# Side-chain swaps in a nanobody against a Reichenbachiella tetratricopeptide repeat protein

The target was a tetratricopeptide repeat protein from Reichenbachiella sp., or possibly one domain of it: KGEYLQAIETFKSGPQSEMTPVYQAMCYLKTDQVNKAIEHLNEALGSSHLIVNQTAEWYLALAYLKENKVNKAQGLLKKITTEKQLYYKQALEILNKIS

The starting nanobody, numbered sequentially rather than by an antibody scheme, was: QVQLQESGGGLVQAGGSLRLSCAASGSISSIYIMGWYRQAPGKQRELVAHSLSDGVIYYADSVKGRFTISRDNAKNTVYLQMNSLKPEDTAVYYCNAVVPVSSTRRERYWGQGTQVTVSS

The two are predicted to dock like this:
């Protein structure tokens, strides 16, 4: 919690405002509103900041897994892993479990 | 710079079909996202559908089953096939592209918009 506040302060102010849909999606995932999460995550994919794009792709993969849409999740997870994105280690772990 | 040119809008009766096209031109090596937004009078612009370069597609709930997005990466062109049109689909439709411009940044580009009007 405090660590998240400090990480946010190291971001430039632009990335902070574009992260809002990701934070909303995380809340929707926690409350099992997966369709709402997917909607907000798709909005975040268009961010001008790579960190926001990669975070959104990661949570989008998790959202598809929560809906049992394994093929869509695998496509994103393979991309995250191949491109060595921010969450690539976690994506590889999941790919190993579902392969 | 990237320029987006929409075509295919117009007036159509409810239940009819239209196909929108949007071609991207300029200095482009790849395009991460191509898609369509729309804005009805007095409302906020909303995401209708988009396609990632790897083939992952999203549709808004209001258009699922009626609209189909497709993408030709060789031509940097995206299409929106709109079937079973309703008066509620009346809006200006904007092409949107998200393009990598460096290893850490993307740029978002918009077309000028094309009017779709669905009469009852």
């Amino acid at each position: 919690k405090g660590e998240y506040l400090q990480a946010i302060e190291t971001f430039k102010s632009g990335p902070q405002s574009e992260m809002t849909p990701v934070y909303q999606a995380m809340c929707y995932l926690k409350t099992d509103q997966v369709n709402k999460a997917i909607e907000h995550l798709n909005e975040a994919l268009g961010s001008s900041h790579l960190i926001v794009n990669q975070t959104a792709e990661w949570y989008l993969a998790l959202a598809y897994l929560k809906e049992n849409k394994v093929n869509k999740a695998q496509g994103l997870l393979k991309k995250i892993t191949t491109e060595k994105q921010l969450y690539y280690k976690q994506a590889l772990e999941i790919l190993n479990k579902i392969s | 710079q990237v320029q987006l040119q929409e075509s295919g809008g117009g007036l159509v009766q409810a239940g009819g079909s239209l196909r929108l096209s949007c071609a991207a031109s300029g200095s482009i090596s790849s395009i991460y996202i191509m898609g369509w937004y729309r804005q009805a009078p007095g409302k906020q612009r909303e995401l209708v559908a988009h396609s990632l370069s790897d083939g992952v597609i999203y549709y808004a709930d209001s258009v699922k089953g009626r609209f189909t997005i497709s993408r030709d990466n060789a031509k940097n062109t995206v299409y929106l096939q709109m079937n079973s049109l309703k008066p509620e689909d009346t809006a200006v439709y904007y092409c949107n592209a998200v393009v990598p411009v460096s290893s850490t940044r993307r740029e978002r580009y918009w077309g000028q918009g094309t009017q779709v009007t669905v009469s009852s």

All structures and binding outcomes described here were computed predictions, not measurements.

(1) The first design carried V56I in CDR2 of the nanobody, where the valine had rested against target L76. Predicted binding was stronger than for the starting sequence, and this design became the current lead. The isoleucine kept the L76 contact, and nanobody D54 came to lie against target K79. The extra methyl group probably filled the space beside the hydrophobic leucine more completely.

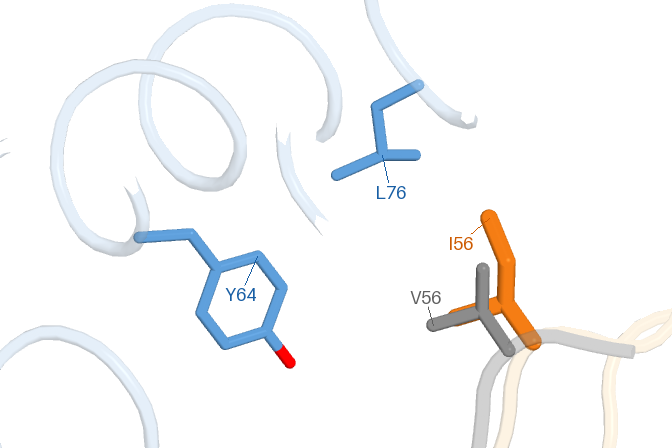
V56I is shown with the old side chain in gray, the new one in orange, and target residues Y64 and L76 in blue. Dashes in these pictures mark polar contacts in a single prediction; the text follows the consensus of the predictions, so the two can differ.

(2) The swap I33L altered a CDR1 residue that sat against target L45. The design ranked level with the current lead and was not kept. Leucine touched L45 as well, and nanobody framework residue L47 picked up a contact with target E43. The two isomers apparently offered L45 much the same nonpolar surface.

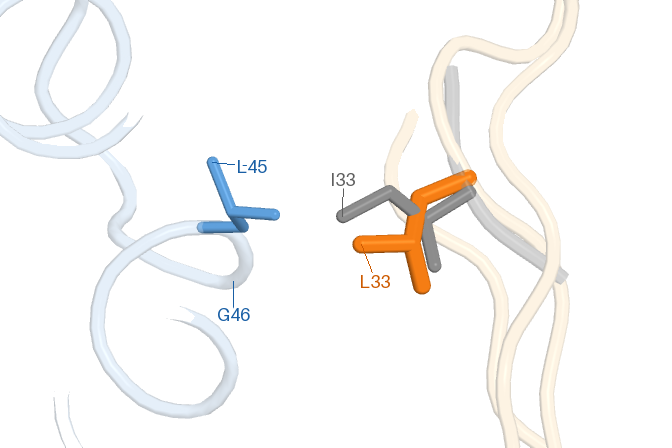
I33L is shown with target L45 and G46.

(3) Y58R replaced a CDR2 tyrosine that lay across target I38, E39 and N42. The calculation strongly disfavored the design, and it was dropped. No reliable binding geometry emerged, so contacts could not be assigned to the arginine. Although a positive charge might have paired with E39, a flexible chain was probably a poor substitute for a flat ring spanning this helical surface.

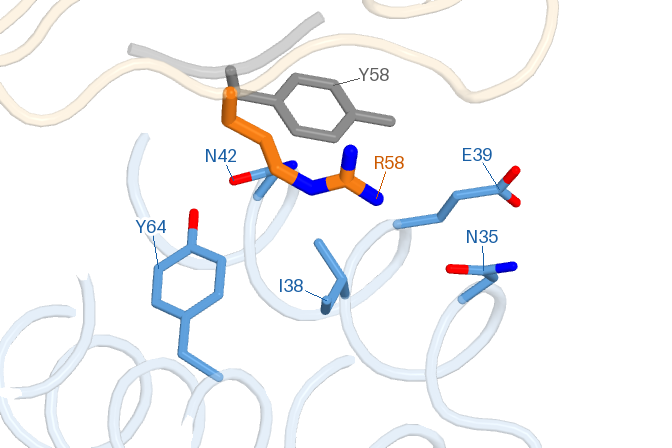
Y58R is shown with target N35, I38, E39, N42 and Y64.

(4) In CDR3, V98L lengthened a side chain that touched G46 in a target loop. The design ranked lower than the current lead, so valine stayed. Leucine still reached G46, and a close approach between the like charges of nanobody K64 and target K69 disappeared. Neither observation explained the decline, though a longer residue may have fitted less well so near the target backbone.

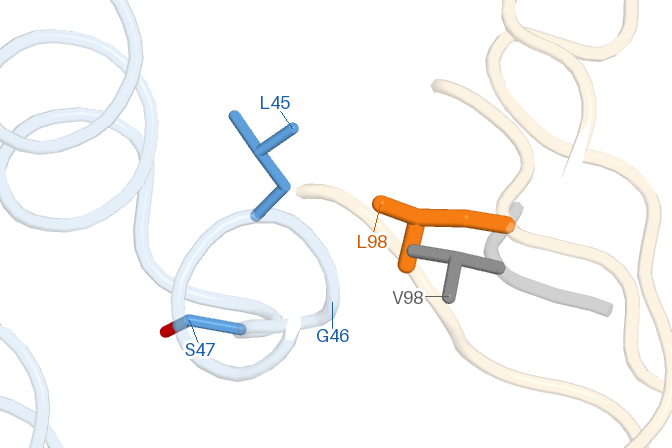
V98L is shown with target L45, G46 and S47.

(5) I57L changed a CDR2 residue that only grazed target K72. Predicted binding was essentially unchanged, and the swap was not carried forward. The leucine made similarly marginal contact, now with target Y64, and nanobody K64 was no longer close to target K69. Position 57 seemed too peripheral for the choice of isomer to matter.

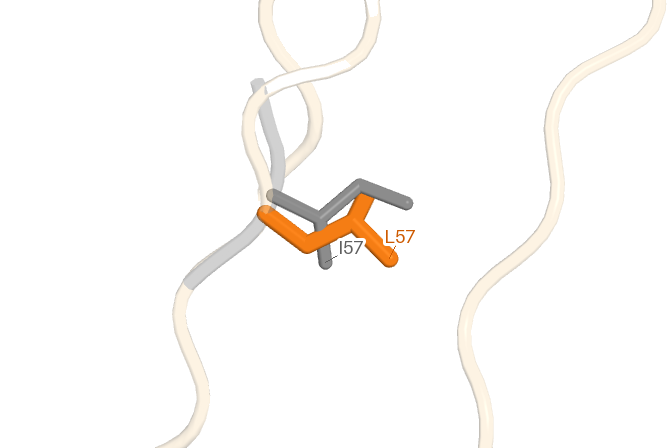
I57L is shown alone, with no target residue close enough to be drawn.

(6) The CDR3 residue changed by T104L had formed a main-chain hydrogen bond with the backbone of target L50. The calculation showed no real preference, and the current lead stood. Leucine preserved the bond, as might be expected of an interaction that does not use the side chain. Elsewhere, nanobody Y32 gained packing against target E57, while nanobody R108 lost its hydrogen bond to the backbone of target G46.

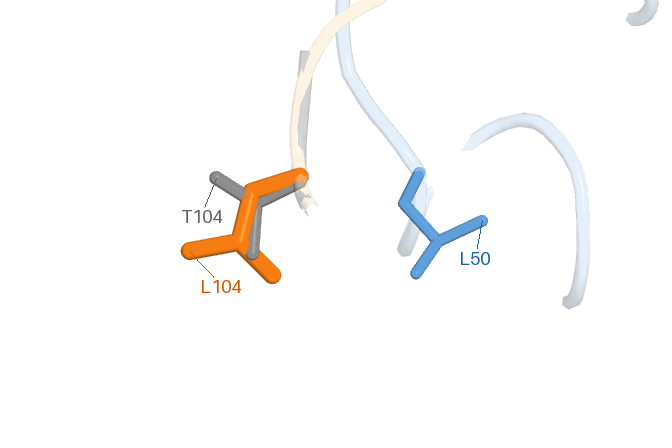
T104L is shown with target L50.

(7) Y58I put a branched aliphatic residue in place of the tyrosine covering target I38, E39 and N42. Predicted binding was far weaker, and tyrosine was retained. The nanobody could not be placed on the target with confidence. Hydrophobic character alone seemed insufficient here, perhaps because isoleucine lacks the reach and flat face of the ring.

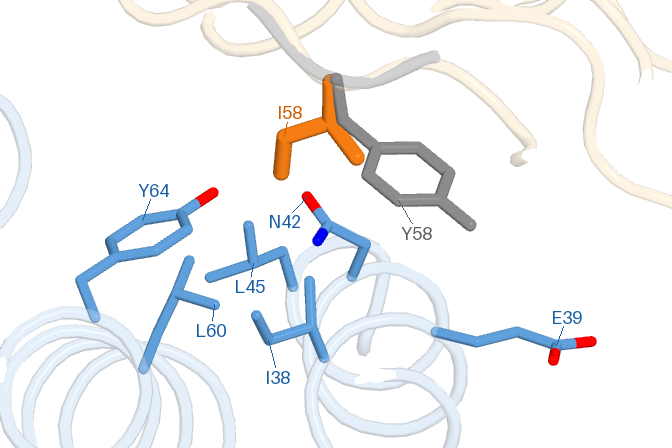
Y58I, laid onto the earlier design's pose, is shown with target I38, E39, N42, L45, L60 and Y64.

(8) R108Y exchanged a CDR3 arginine that lay against target G46 and hydrogen-bonded to its backbone. The design ranked far below the current lead and was discarded. The prediction gave no dependable arrangement of the complex. Arginine's long reach and hydrogen-bond donors suit exposed backbone carbonyls, and a rigid ring may have fitted this loop poorly. Loss of the bond was unlikely to be the whole cause, since design 6 had lost it without penalty.

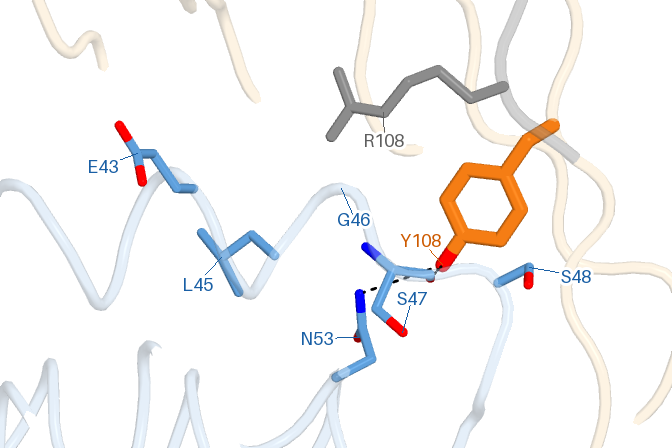
R108Y is shown with target E43, L45, G46, S47, S48 and N53.

(9) In CDR1, Y32I removed a tyrosine that touched target N53 and hydrogen-bonded to target E57. The design ranked about the same as the current lead and was not adopted. Isoleucine made no consistent contact with the target. Nanobody R106 gained a contact with N53, while nanobody V98 lost its contact with target G46. A small rearrangement may have compensated for the missing tyrosine.

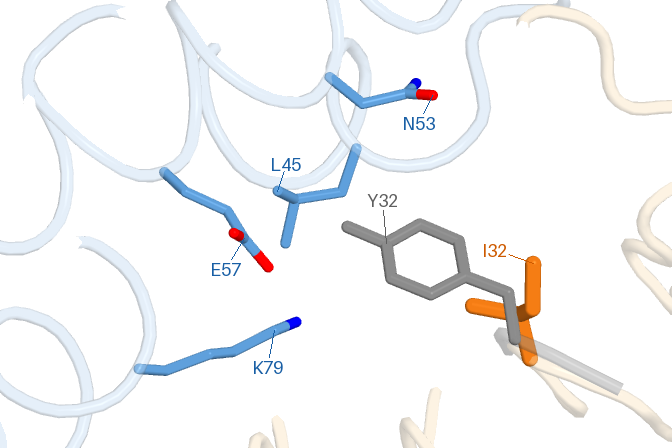
Y32I is shown with target L45, N53, E57 and K79.

(10) Y58Q placed a neutral amide where the tyrosine had met target I38, E39 and N42. The design was heavily disfavored by the calculation and was set aside. Its position on the target was too uncertain for contacts to be read. Glutamine could in principle hydrogen-bond to E39 or N42, but like arginine and isoleucine it lacked the broad aromatic surface that this site appeared to need.

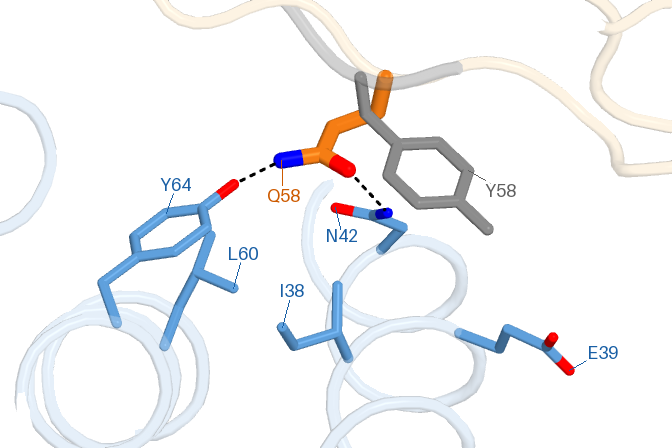
Y58Q is shown with target I38, E39, N42, L60 and Y64.

(11) D54Q changed a CDR2 aspartate that lay against target K79 and formed a salt bridge with it. The modelled interface improved, and this design, carrying V56I/D54Q, became the current lead. Glutamine stayed against K79 without the charge pairing. Nanobody Y32 gained packing on target E57, and nanobody R106 on target L50. A salt bridge can be worth little when it competes with water, and the longer, neutral side chain may have let the surrounding loops settle more closely.

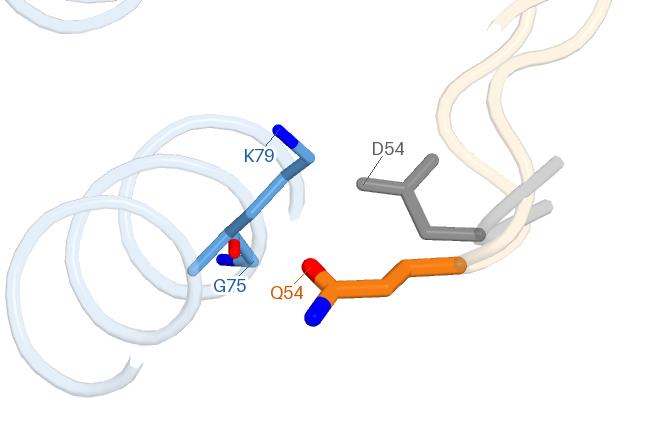
D54Q is shown with target G75 and K79.

(12) L52I moved the branch point of a CDR2 side chain that touched target K79 in the current lead. Predicted binding was weaker, so leucine remained. Isoleucine contacted target L45 instead, and nanobody R106 lost its contact with target L50. Branching next to the backbone may have redirected the side chain and slightly shifted how the nanobody sat.

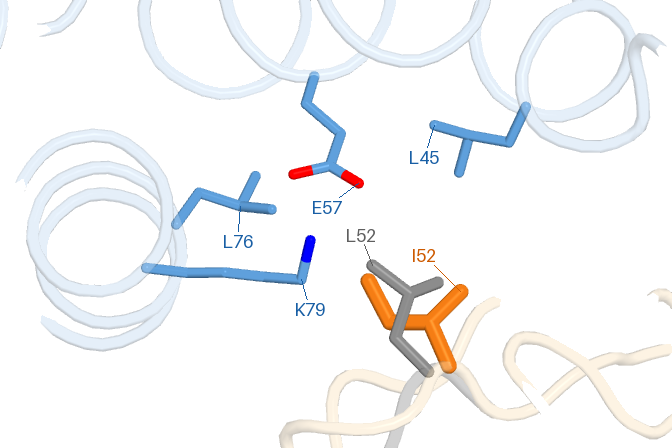
L52I is shown with target L45, E57, L76 and K79.

(13) Y32S shortened the CDR1 tyrosine, which in the current lead lay against target N53 and E57 and hydrogen-bonded to E57. The modelled interface deteriorated sharply, and the swap was rejected. Serine formed no persistent target contact, and nanobody R106 no longer touched target L50. Its hydroxyl was presumably too near the backbone to reach E57. Isoleucine had also lacked steady contacts yet been tolerated, so its greater bulk, or the earlier lead in which it was tested, may have mattered.

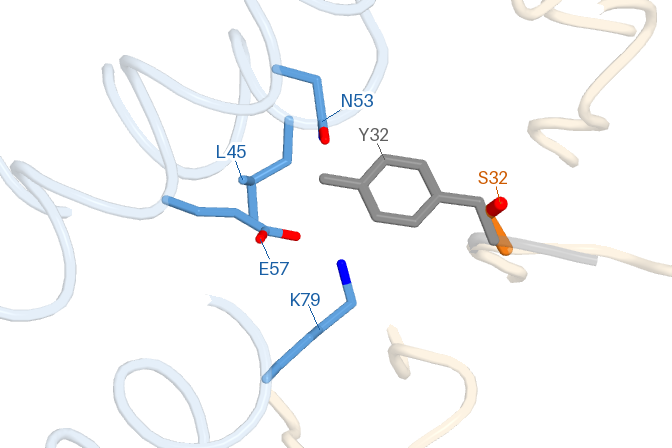
Y32S is shown with target L45, N53, E57 and K79.

(14) Y32F removed only the hydroxyl from the same tyrosine, which touched target N53 and E57 and hydrogen-bonded to the latter. The design ranked much lower, leaving the current lead in place. The phenylalanine ring lay against target E57 and K79. Nanobody H50, Q54 and R106 lost their contacts with target L45, K79 and S48, respectively. Without its hydrogen bond, the ring may have shifted and disturbed its neighbors. The neutral result for isoleucine in the earlier lead, however, argued against an absolute need for that bond.

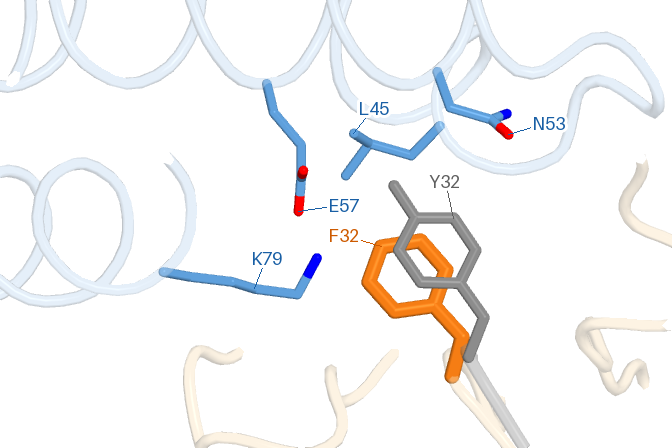
Y32F is shown with target L45, N53, E57 and K79.

(15) Y58P introduced proline at the CDR2 position facing target I38, E39 and N42. Predicted binding was much weaker, and the design was not pursued. The calculation did not arrive at a trustworthy complex. Like the other replacements at this position, proline removed the aromatic surface, and it may also have distorted the strand by restricting the backbone and removing its amide hydrogen.

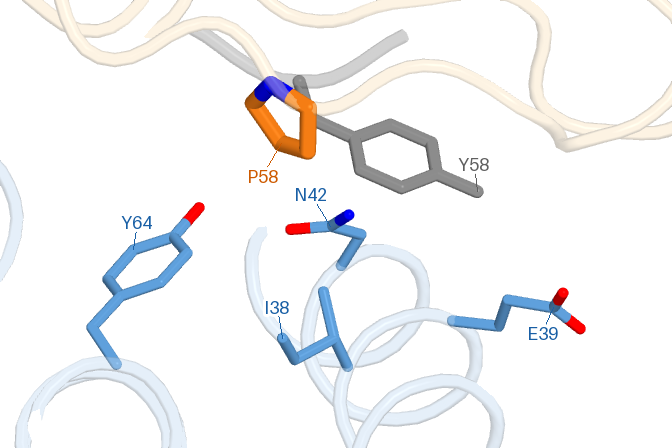
Y58P is shown with target I38, E39, N42 and Y64.

(16) R106Y replaced a CDR3 arginine that touched target S48 and L50, hydrogen-bonded to target N53, and paired its backbone with that of S48. The design was favored by the calculation and became the current lead. Tyrosine kept the backbone pairing and the packing on S48 and L50, but not the bond to N53. Nanobody R105 and R108 gained hydrogen bonds to the backbones of target S48 and L45, respectively, and nanobody L52 gained a contact with target E57. The ring probably suited the nonpolar L50 better and may have steadied CDR3 along the target loop.

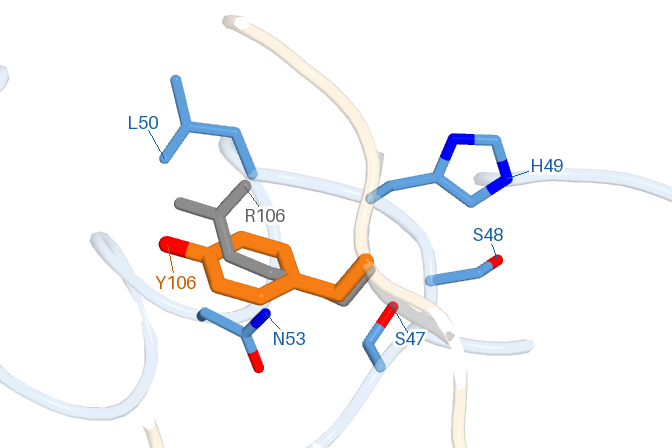
R106Y is shown with target S47, S48, H49, L50 and N53.

The best design overall carried D54Q/V56I/R106Y, ranked far higher than the starting nanobody, and had a confidently predicted interface. Its sequence was: QVQLQESGGGLVQAGGSLRLSCAASGSISSIYIMGWYRQAPGKQRELVAHSLSQGIIYYADSVKGRFTISRDNAKNTVYLQMNSLKPEDTAVYYCNAVVPVSSTRYERYWGQGTQVTVSS

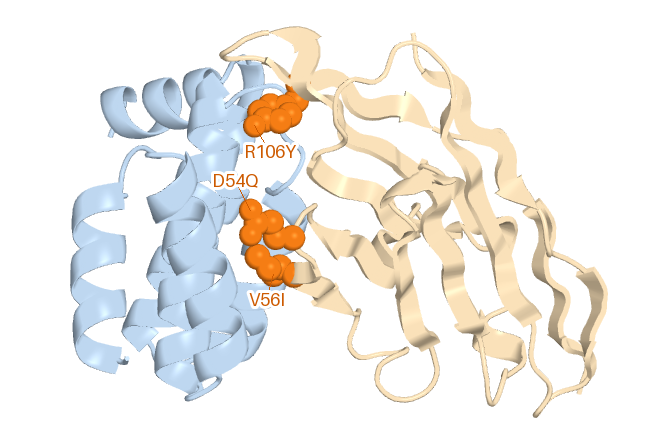
The final complex is shown with the target in pale blue, the nanobody in pale orange, and the side chains that differ from the start as orange spheres.

Taken together, the predictions favored a binder that covered the target's helices with well-fitted side chains and hydrogen-bonded to the backbone of its L45–L50 loop. Against target I38, E39 and N42, they favored tyrosine at nanobody position 58, although no other aromatic residue was tried. Nanobody H50, L47 and D61 supported this region in the final model, but were never varied. Near target G75, L76 and K79, the preference was for isoleucine at 56 and neutral glutamine at 54, with leucine at 52. Tyrosine was the safest choice at 32, where it reached target N53 and E57.

Along the target loop, the predictions favored compact valine at nanobody position 98, tyrosine at 106 against target S48 and L50, and arginine at 108 for the backbone of target L45 and G46. Nanobody R105, also unvaried, added hydrogen bonds to target S48 and H49. Positions 33, 57 and 104 accepted leucine without benefit. The swaps to avoid, according to the calculation, were non-aromatic residues at 58, tyrosine at 108, serine or phenylalanine at 32 and, less severely, isoleucine at 52 and leucine at 98.